The target was a DUF1819 family protein from Burkholderiaceae.

Target sequence: MLGRVAVGVYNAEISAGSLLIPESRRIATLLLSHPSDEQWEAALNDENLLQKKPATARRQARLIRKRLETLDDEGLQLVAGGDSELCRQVLLAAAMRHSRLLSDFIRDVYAADLRRLEHTLNHRQWDGFLAECEHRDETVAQWAVSTREKLFQVIVRILFEAKYLDSTRQRGLTPPLAHPRAKAYLRQLGDLETLERLELLA

Starting minibinder: GMSVKEEIYDTKRRIEFWARALAEKFYEYEYISKNPGEDSEDKLEEIEDDIKEYKEWLVDYKLQLIDLKEELRREESGGDDDDD

Predicted starting complex, target first:
């Protein structure tokens, strides 16, 4: 076993940012032009597309691009030009497609809480969820305590921004109705798993 | 599931955790500021982002603790709520 590198199911990449809705609309618009690497760098650096300090912009843009690259041009158009509710739900779908951790949390914790008629998310549910993730992927046990704690905060922020939670403090469950166009898009994309999780169907 | 007392305990642990994490970020900021290297500006930016987030989370947990302590007080007084 010496020198073997474990290949994980889960990663902590979402810790780099929340849902980042305004930034994601700007990146989606850029990606629809199919930019070269030079055009990408110029938009971030020279034009300051995200209106952030350089290190922050680079970190957030990388995360957003990874999420949006799980979509096709139709999906990018929904993010760039869709109304607020549609954009939020397509971005949440893209975030789930990029992050198995987020996707599994919605299935195993959020949707399960709704079925059990729970009113809030609490931190003990996170600890239990991560323990189950460790059974699926032993590399999760290697994450620093700070990474594990930060991931809970980020997932809560994402769900709050997506309107799945009423606050980041009390974390009350407020599931929105799945947007018909977001559902139709995921169906056309052939991603029935993400569709079911967006609809909070086990 | 958790009792109010269990939630208070967990919330206090999270306050202690983030307070310590925040203090460590302040020390890291000072160290890099006094010992600049090639990527110091980027590192200081990242630390500033962390400090901002950690402060927000710490405030949220402190406010949650206040709410939980009030809930416990109501439970220990026999559950008589004044609904007016």
């Amino acid at each position: 076993m010496l020198g073997r590198v474990a290949v994980g199911v889960y990663n902590a990449e979402i810790s780099a940012g929340s849902l980042l809705i305004p930034e994601s609309r700007r990146i989606a618009t850029l990606l629809l032009s199919h930019p070269s690497d030079e055009q990408w760098e110029a938009a971030l650096n020279d034009e300051n597309l995200l209106q952030k300090k350089p290190a922050t912009a680079r970190r957030q843009a990388r995360l957003i691009r990874k999420r949006l690259e799980t979509l096709d041009d139709e999906g990018l158009q929904l993010v760039a030009g869709g109304d607020s509710e549609l954009c939020r739900q397509v971005l949440l779908a893209a975030a789930m497609r990029h992050s198995r951790l987020l996707s599994d949390f919605i299935r195993d914790v959020y949707a399960a809480d709704l079925r059990r008629l729970e009113h809030t998310l609490n931190h003990r549910q996170w600890d239990g969820f991560l323990a189950e993730c460790e059974h699926r992927d032993e590399t999760v046990a290697q994450w620093a305590v700070s990474t594990r704690e930060k991931l809970f905060q980020v997932i809560v922020r994402i769900l709050f921004e997506a309107k799945y939670l009423d606050s980041t403090r009390q974390r009350g469950l407020t599931p929105p109705l799945a947007h018909p166009r977001a559902k139709a898009y995921l169906r056309q994309l052939g991603d029935l798993e993400t569709l079911e999780r967006l609809e909070l169907l086990a | 599931g958790m009792s109010v007392k269990e939630e208070i305990y967990d919330t206090k642990r999270r306050i202690e955790f983030w307070a310590r994490a925040l203090a460590e970020k302040f020390y890291e900021y000072e160290y890099i500021s006094k010992n600049p290297g090639e990527d110091s500006e980027d590192k200081l930016e990242e630390i500033e982002d962390d400090i901002k987030e950690y402060k927000e989370w710490l405030v949220d947990y402190k406010l949650q603790l206040i709410d939980l302590k009030e809930e416990l007080r109501r439970e220990e007084s026999g559950g008589d709520d004044d609904d007016d």

All structures and binding changes came from a model's predictions of each variant's interface, not from measurement.

The first round made E6D, E48D and L63Q, and computed binding fell sharply. In the starting design, E48 had paired with target K53 and L63 had rested against target R169, while E6 had no consistent partner. The variant could not be placed reliably on the target. A shorter acid at 48 or a polar group at 63 may have weakened those contacts.

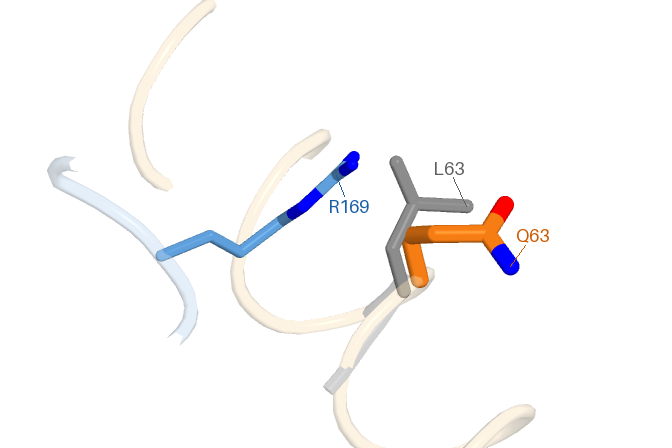
L63Q beside target R169, with the old side chain in gray, the new one in orange and the target in blue. In every panel, a dashed line is a polar contact in that particular model; the text counts only contacts that most of the models share.

M2F, D50Y and E56R came next and were strongly disfavored by the calculation. M2 had lain against target N122 and R124, and D50 and E56 had formed salt bridges to target K150 and R157, respectively. No dependable arrangement emerged, plausibly because one acid was removed and the other reversed in charge opposite basic residues.

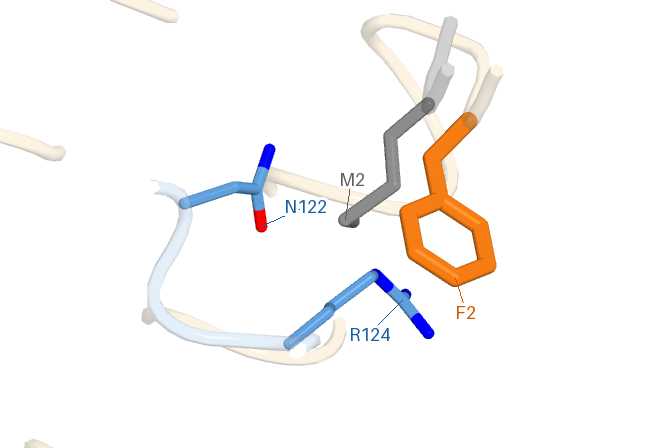
M2F with target N122 and R124.

Round three combined R14N, W57S and Q64W, for a large predicted loss. R14 had engaged target H123, D127 and E149, W57 had covered target K150 and Q153, and Q64 had only grazed target R169 and R171. The binder's position became uncertain, and either the shortened side chains or the added bulk could have been responsible.

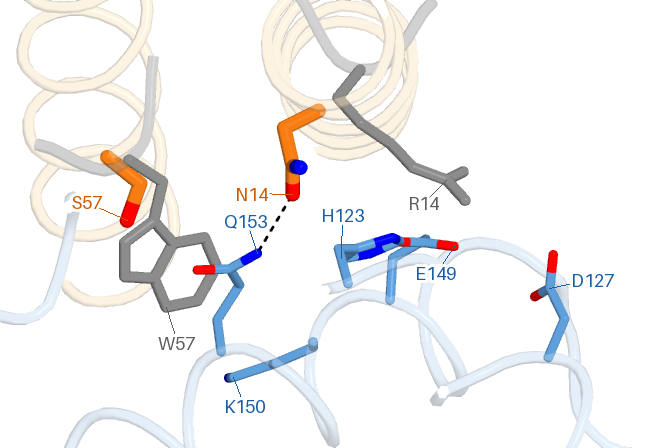
R14N and W57S among target H123, D127, E149, K150 and Q153.

With E45N and D67S, the modelled interface deteriorated badly. E45 had hydrogen-bonded to the backbone of target A55 and T56, near the start of a helix, where exposed amides suit a carboxylate. D67 had paired with target R169. Shorter, neutral residues probably served these sites poorly, although there was no trustworthy complex to inspect.

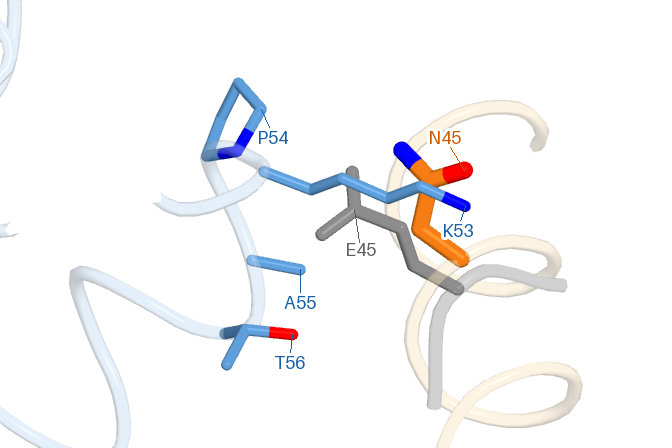
E45N beside target K53, P54, A55 and T56.

Round five introduced E7R and D60E, again into the starting design, and brought a predicted gain. E60 kept the hydrogen bond to target T168 but no longer leaned on target R169, and R7 had no regular partner. Around target H123, binder D10 gained a hydrogen bond as R14 lost one, and both D10 and Y61 settled against the histidine. That rearrangement may have helped, but neither change could be credited alone. This variant became the parent.

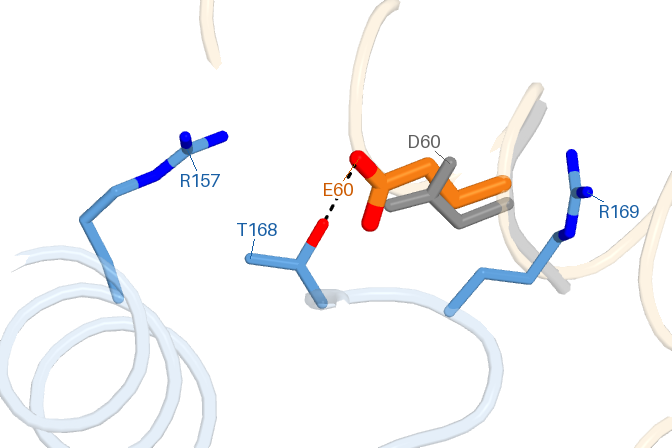
D60E with target R157, T168 and R169.

E46Y and D67E left computed binding about level. Where E46 had only brushed target R59, tyrosine lay against both it and target A55. E67 preserved the salt bridge to target R169 and the hydrogen bond to target Q170, suggesting that either acid fitted. Binder Q64 gained a hydrogen bond to the target backbone, while E6 lost its pairing with target R124. Neither change was kept.

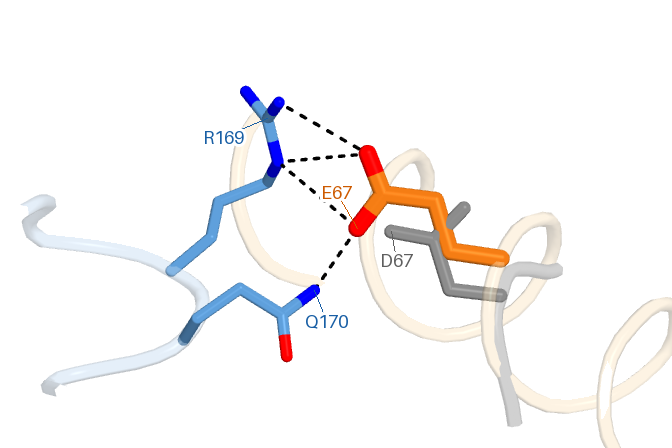
D67E beside target R169 and Q170.

In round seven M2L was made alone, and the modelled interface improved. Leucine, in the binder's N-terminal loop, met target N122 and R124 as methionine had. Binder D10 switched from target H123 to a salt bridge with R124, W18 reached target Q153, and Q64 bonded to the backbone of target R169, although R14 let go of target D127. The branched, less flexible side chain may have seated this end better. L2 was carried forward.

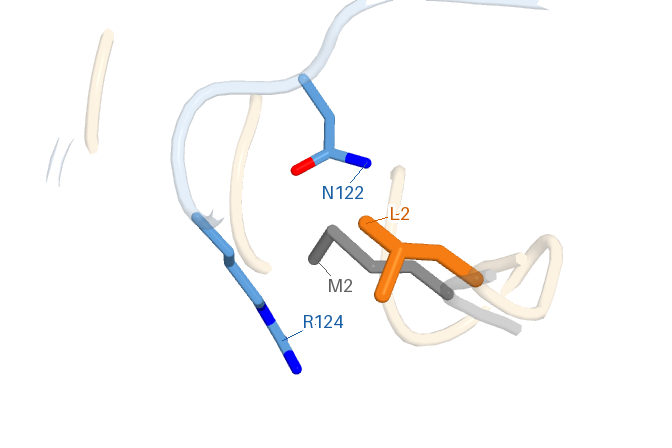
M2L against target N122 and R124.

A large predicted loss followed E6W, F17N and E48T. In the parent, E6 and E48 had formed salt bridges to target R124 and K53, and F17, on the first helix, had covered target V145 and E149. Giving up those charges along with a nonpolar patch could explain why the model found no convincing placement.

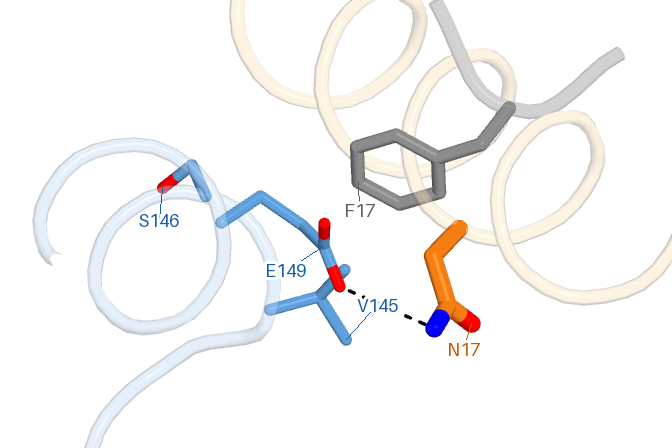
F17N facing target V145, S146 and E149.

Round nine brought R14M, W57Y and Q64L, which the calculation favored. M14 stayed against target H123 without arginine's salt bridge to target E149. On the second helix, Y57 retained contact with target Q153 but not K150, and L64 lay along target R169 without glutamine's backbone hydrogen bond. These contacts did not explain the gain, though nonpolar side chains may have suited the histidine ring and the arginine's aliphatic stem. All three changes entered the parent.

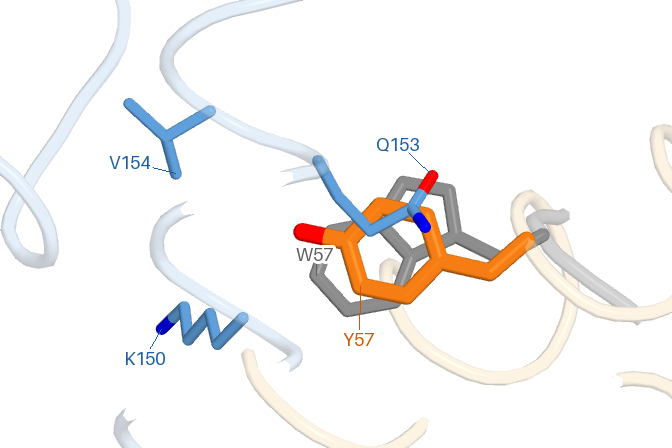
W57Y with target K150, Q153 and V154.

When F17M and L64K were tried, computed binding went down steeply. M17 still touched target E149 but lost the ring's contact with target V145. K64 remained against target R169 while bringing a positive charge near target R171. Both reduced coverage and charge repulsion were plausible causes.

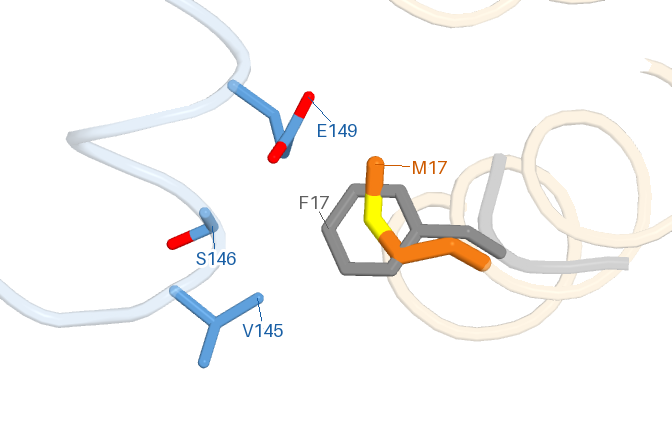
F17M beside target V145, S146 and E149.

Y61V with L64D was also heavily disfavored in the prediction. Y61 had both rested on and hydrogen-bonded to target Q153, whereas valine made no lasting contact. D64 formed a salt bridge to target R169, and binder E60 and L63 added contacts there, but hydrogen bonds from G1 to target E118 and from D67 to target Q170 disappeared. The new ion pair apparently could not repay what was lost.

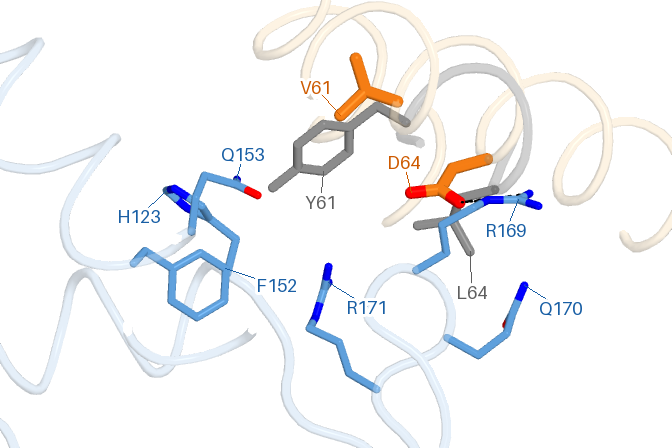
Y61V and L64D among target H123, Q153, R169 and R171.

Round twelve made M14L, E45A and Y57F, and the modelled interface deteriorated. L14 and F57 kept their respective partners, target H123 and Q153. Alanine, however, lost E45's hydrogen bonds to the backbone of target A55 and T56 and most of its packing, and binder D42 slipped off A55. E45A was thus the likeliest cause, though it was not tested alone.

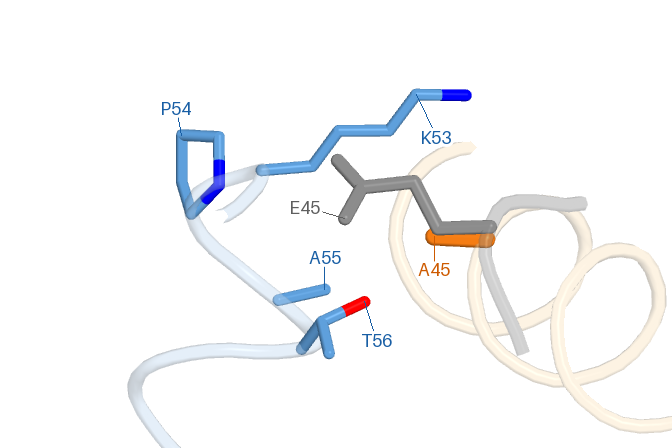
E45A at target K53, P54, A55 and T56.

E6Y and L64A produced a large predicted loss. Position 6 only skimmed target R124 before and after, and alanine still touched target R169, though with less surface to offer than leucine. Elsewhere, D10 parted from target R124 and Y61 stopped resting on target Q153, so the damage may have been partly indirect.

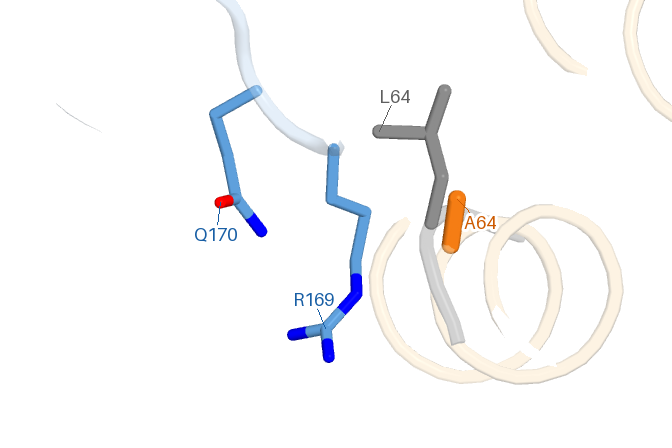
L64A next to target R169 and Q170.

R7K alone made no appreciable difference to computed binding. In this parent R7 hydrogen-bonded to target Q170, whereas lysine found no steady partner. Binder Y61 gained a hydrogen bond to target R171 as D67 lost its salt bridge to target R169, so the effects perhaps cancelled. Arginine stayed.

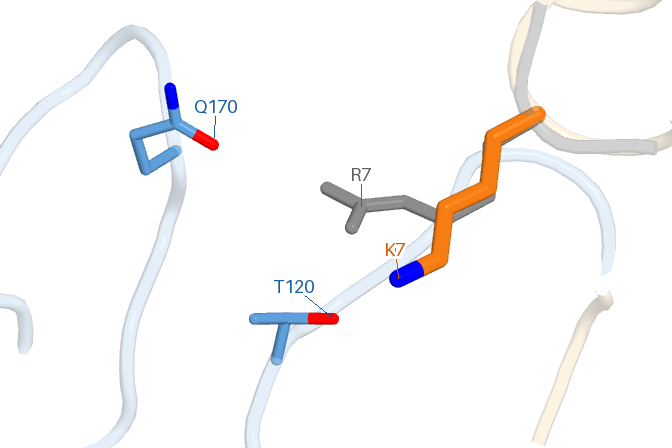
R7K near target T120 and Q170.

Computed binding went down with E6Q and M14T. Glutamine remained at the fringe of target R124, as glutamate had, but threonine lost methionine's contact with target H123. The short, β-branched side chain probably lacked the reach.

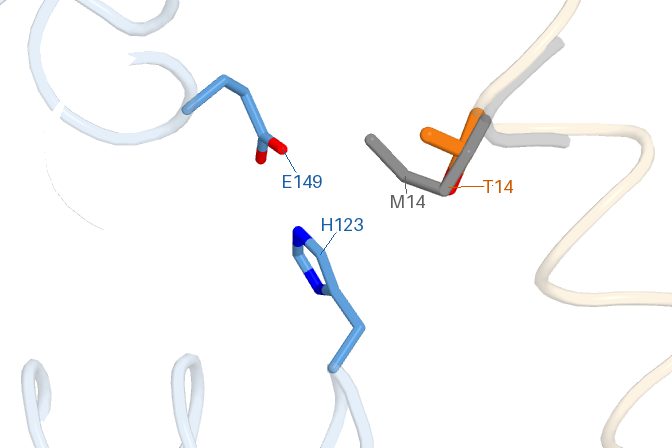
M14T with target H123 and E149.

Round sixteen combined R7M, E48P and E53Y, and the modelled interface deteriorated severely. The parent's residues had supplied a hydrogen bond to target Q170 and salt bridges to target K53 and K150. No reliable complex was predicted without them, and proline may also have distorted the binder's second helix.

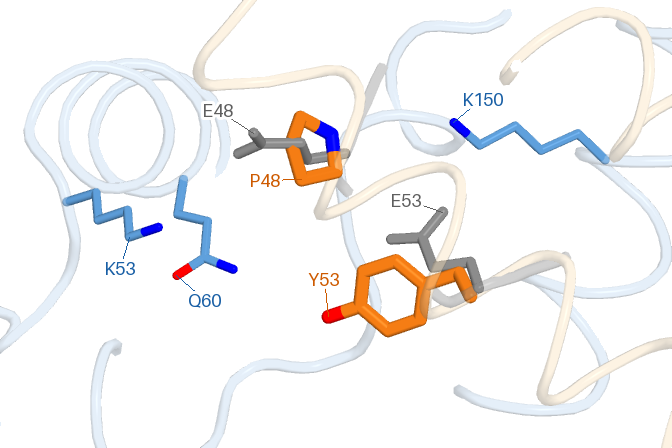
E53Y and E48P with target K53, Q60 and K150.

The best design was therefore that of round nine, carrying M2L, E7R, R14M, W57Y, D60E and Q64L. Its interface was confidently modelled, with a large predicted gain over the start.

Final sequence: GLSVKERIYDTKRMIEFWARALAEKFYEYEYISKNPGEDSEDKLEEIEDDIKEYKEYLVEYKLLLIDLKEELRREESGGDDDDD

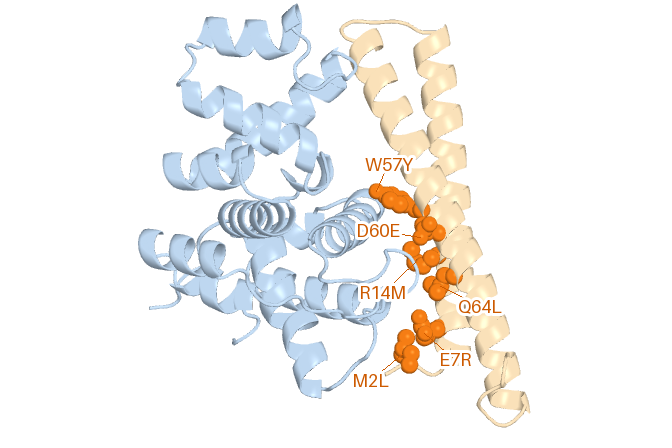
The final complex, with the target in pale blue, the binder in pale orange and side chains that differ from the start as orange spheres.

Against this target, the predictions favored an acidic second helix, with binder D42, E48 and D49 facing target R58, K53 and R59, and D50 and E53 sharing target K150. Glutamate at 45 reached the backbone of target A55 and T56, glutamate at 60 bonded to target T168, and either acid at 67 paired with target R169.

They also favored fitted nonpolar and aromatic side chains: leucine at 2 against target N122 and R124, methionine at 14 on target H123, F17 and W18 along the target helix bearing V145 and E149, tyrosines at 57 and 61 around target Q153, and leucines at 63 and 64 on target R169. Designs that neutralized or reversed the second helix's interface acids, put proline in that helix, shrank 17 or 61, placed a short polar residue at 14, or made 64 charged or tiny were disfavored. Those changes all came in combinations, so their individual costs remained inferences.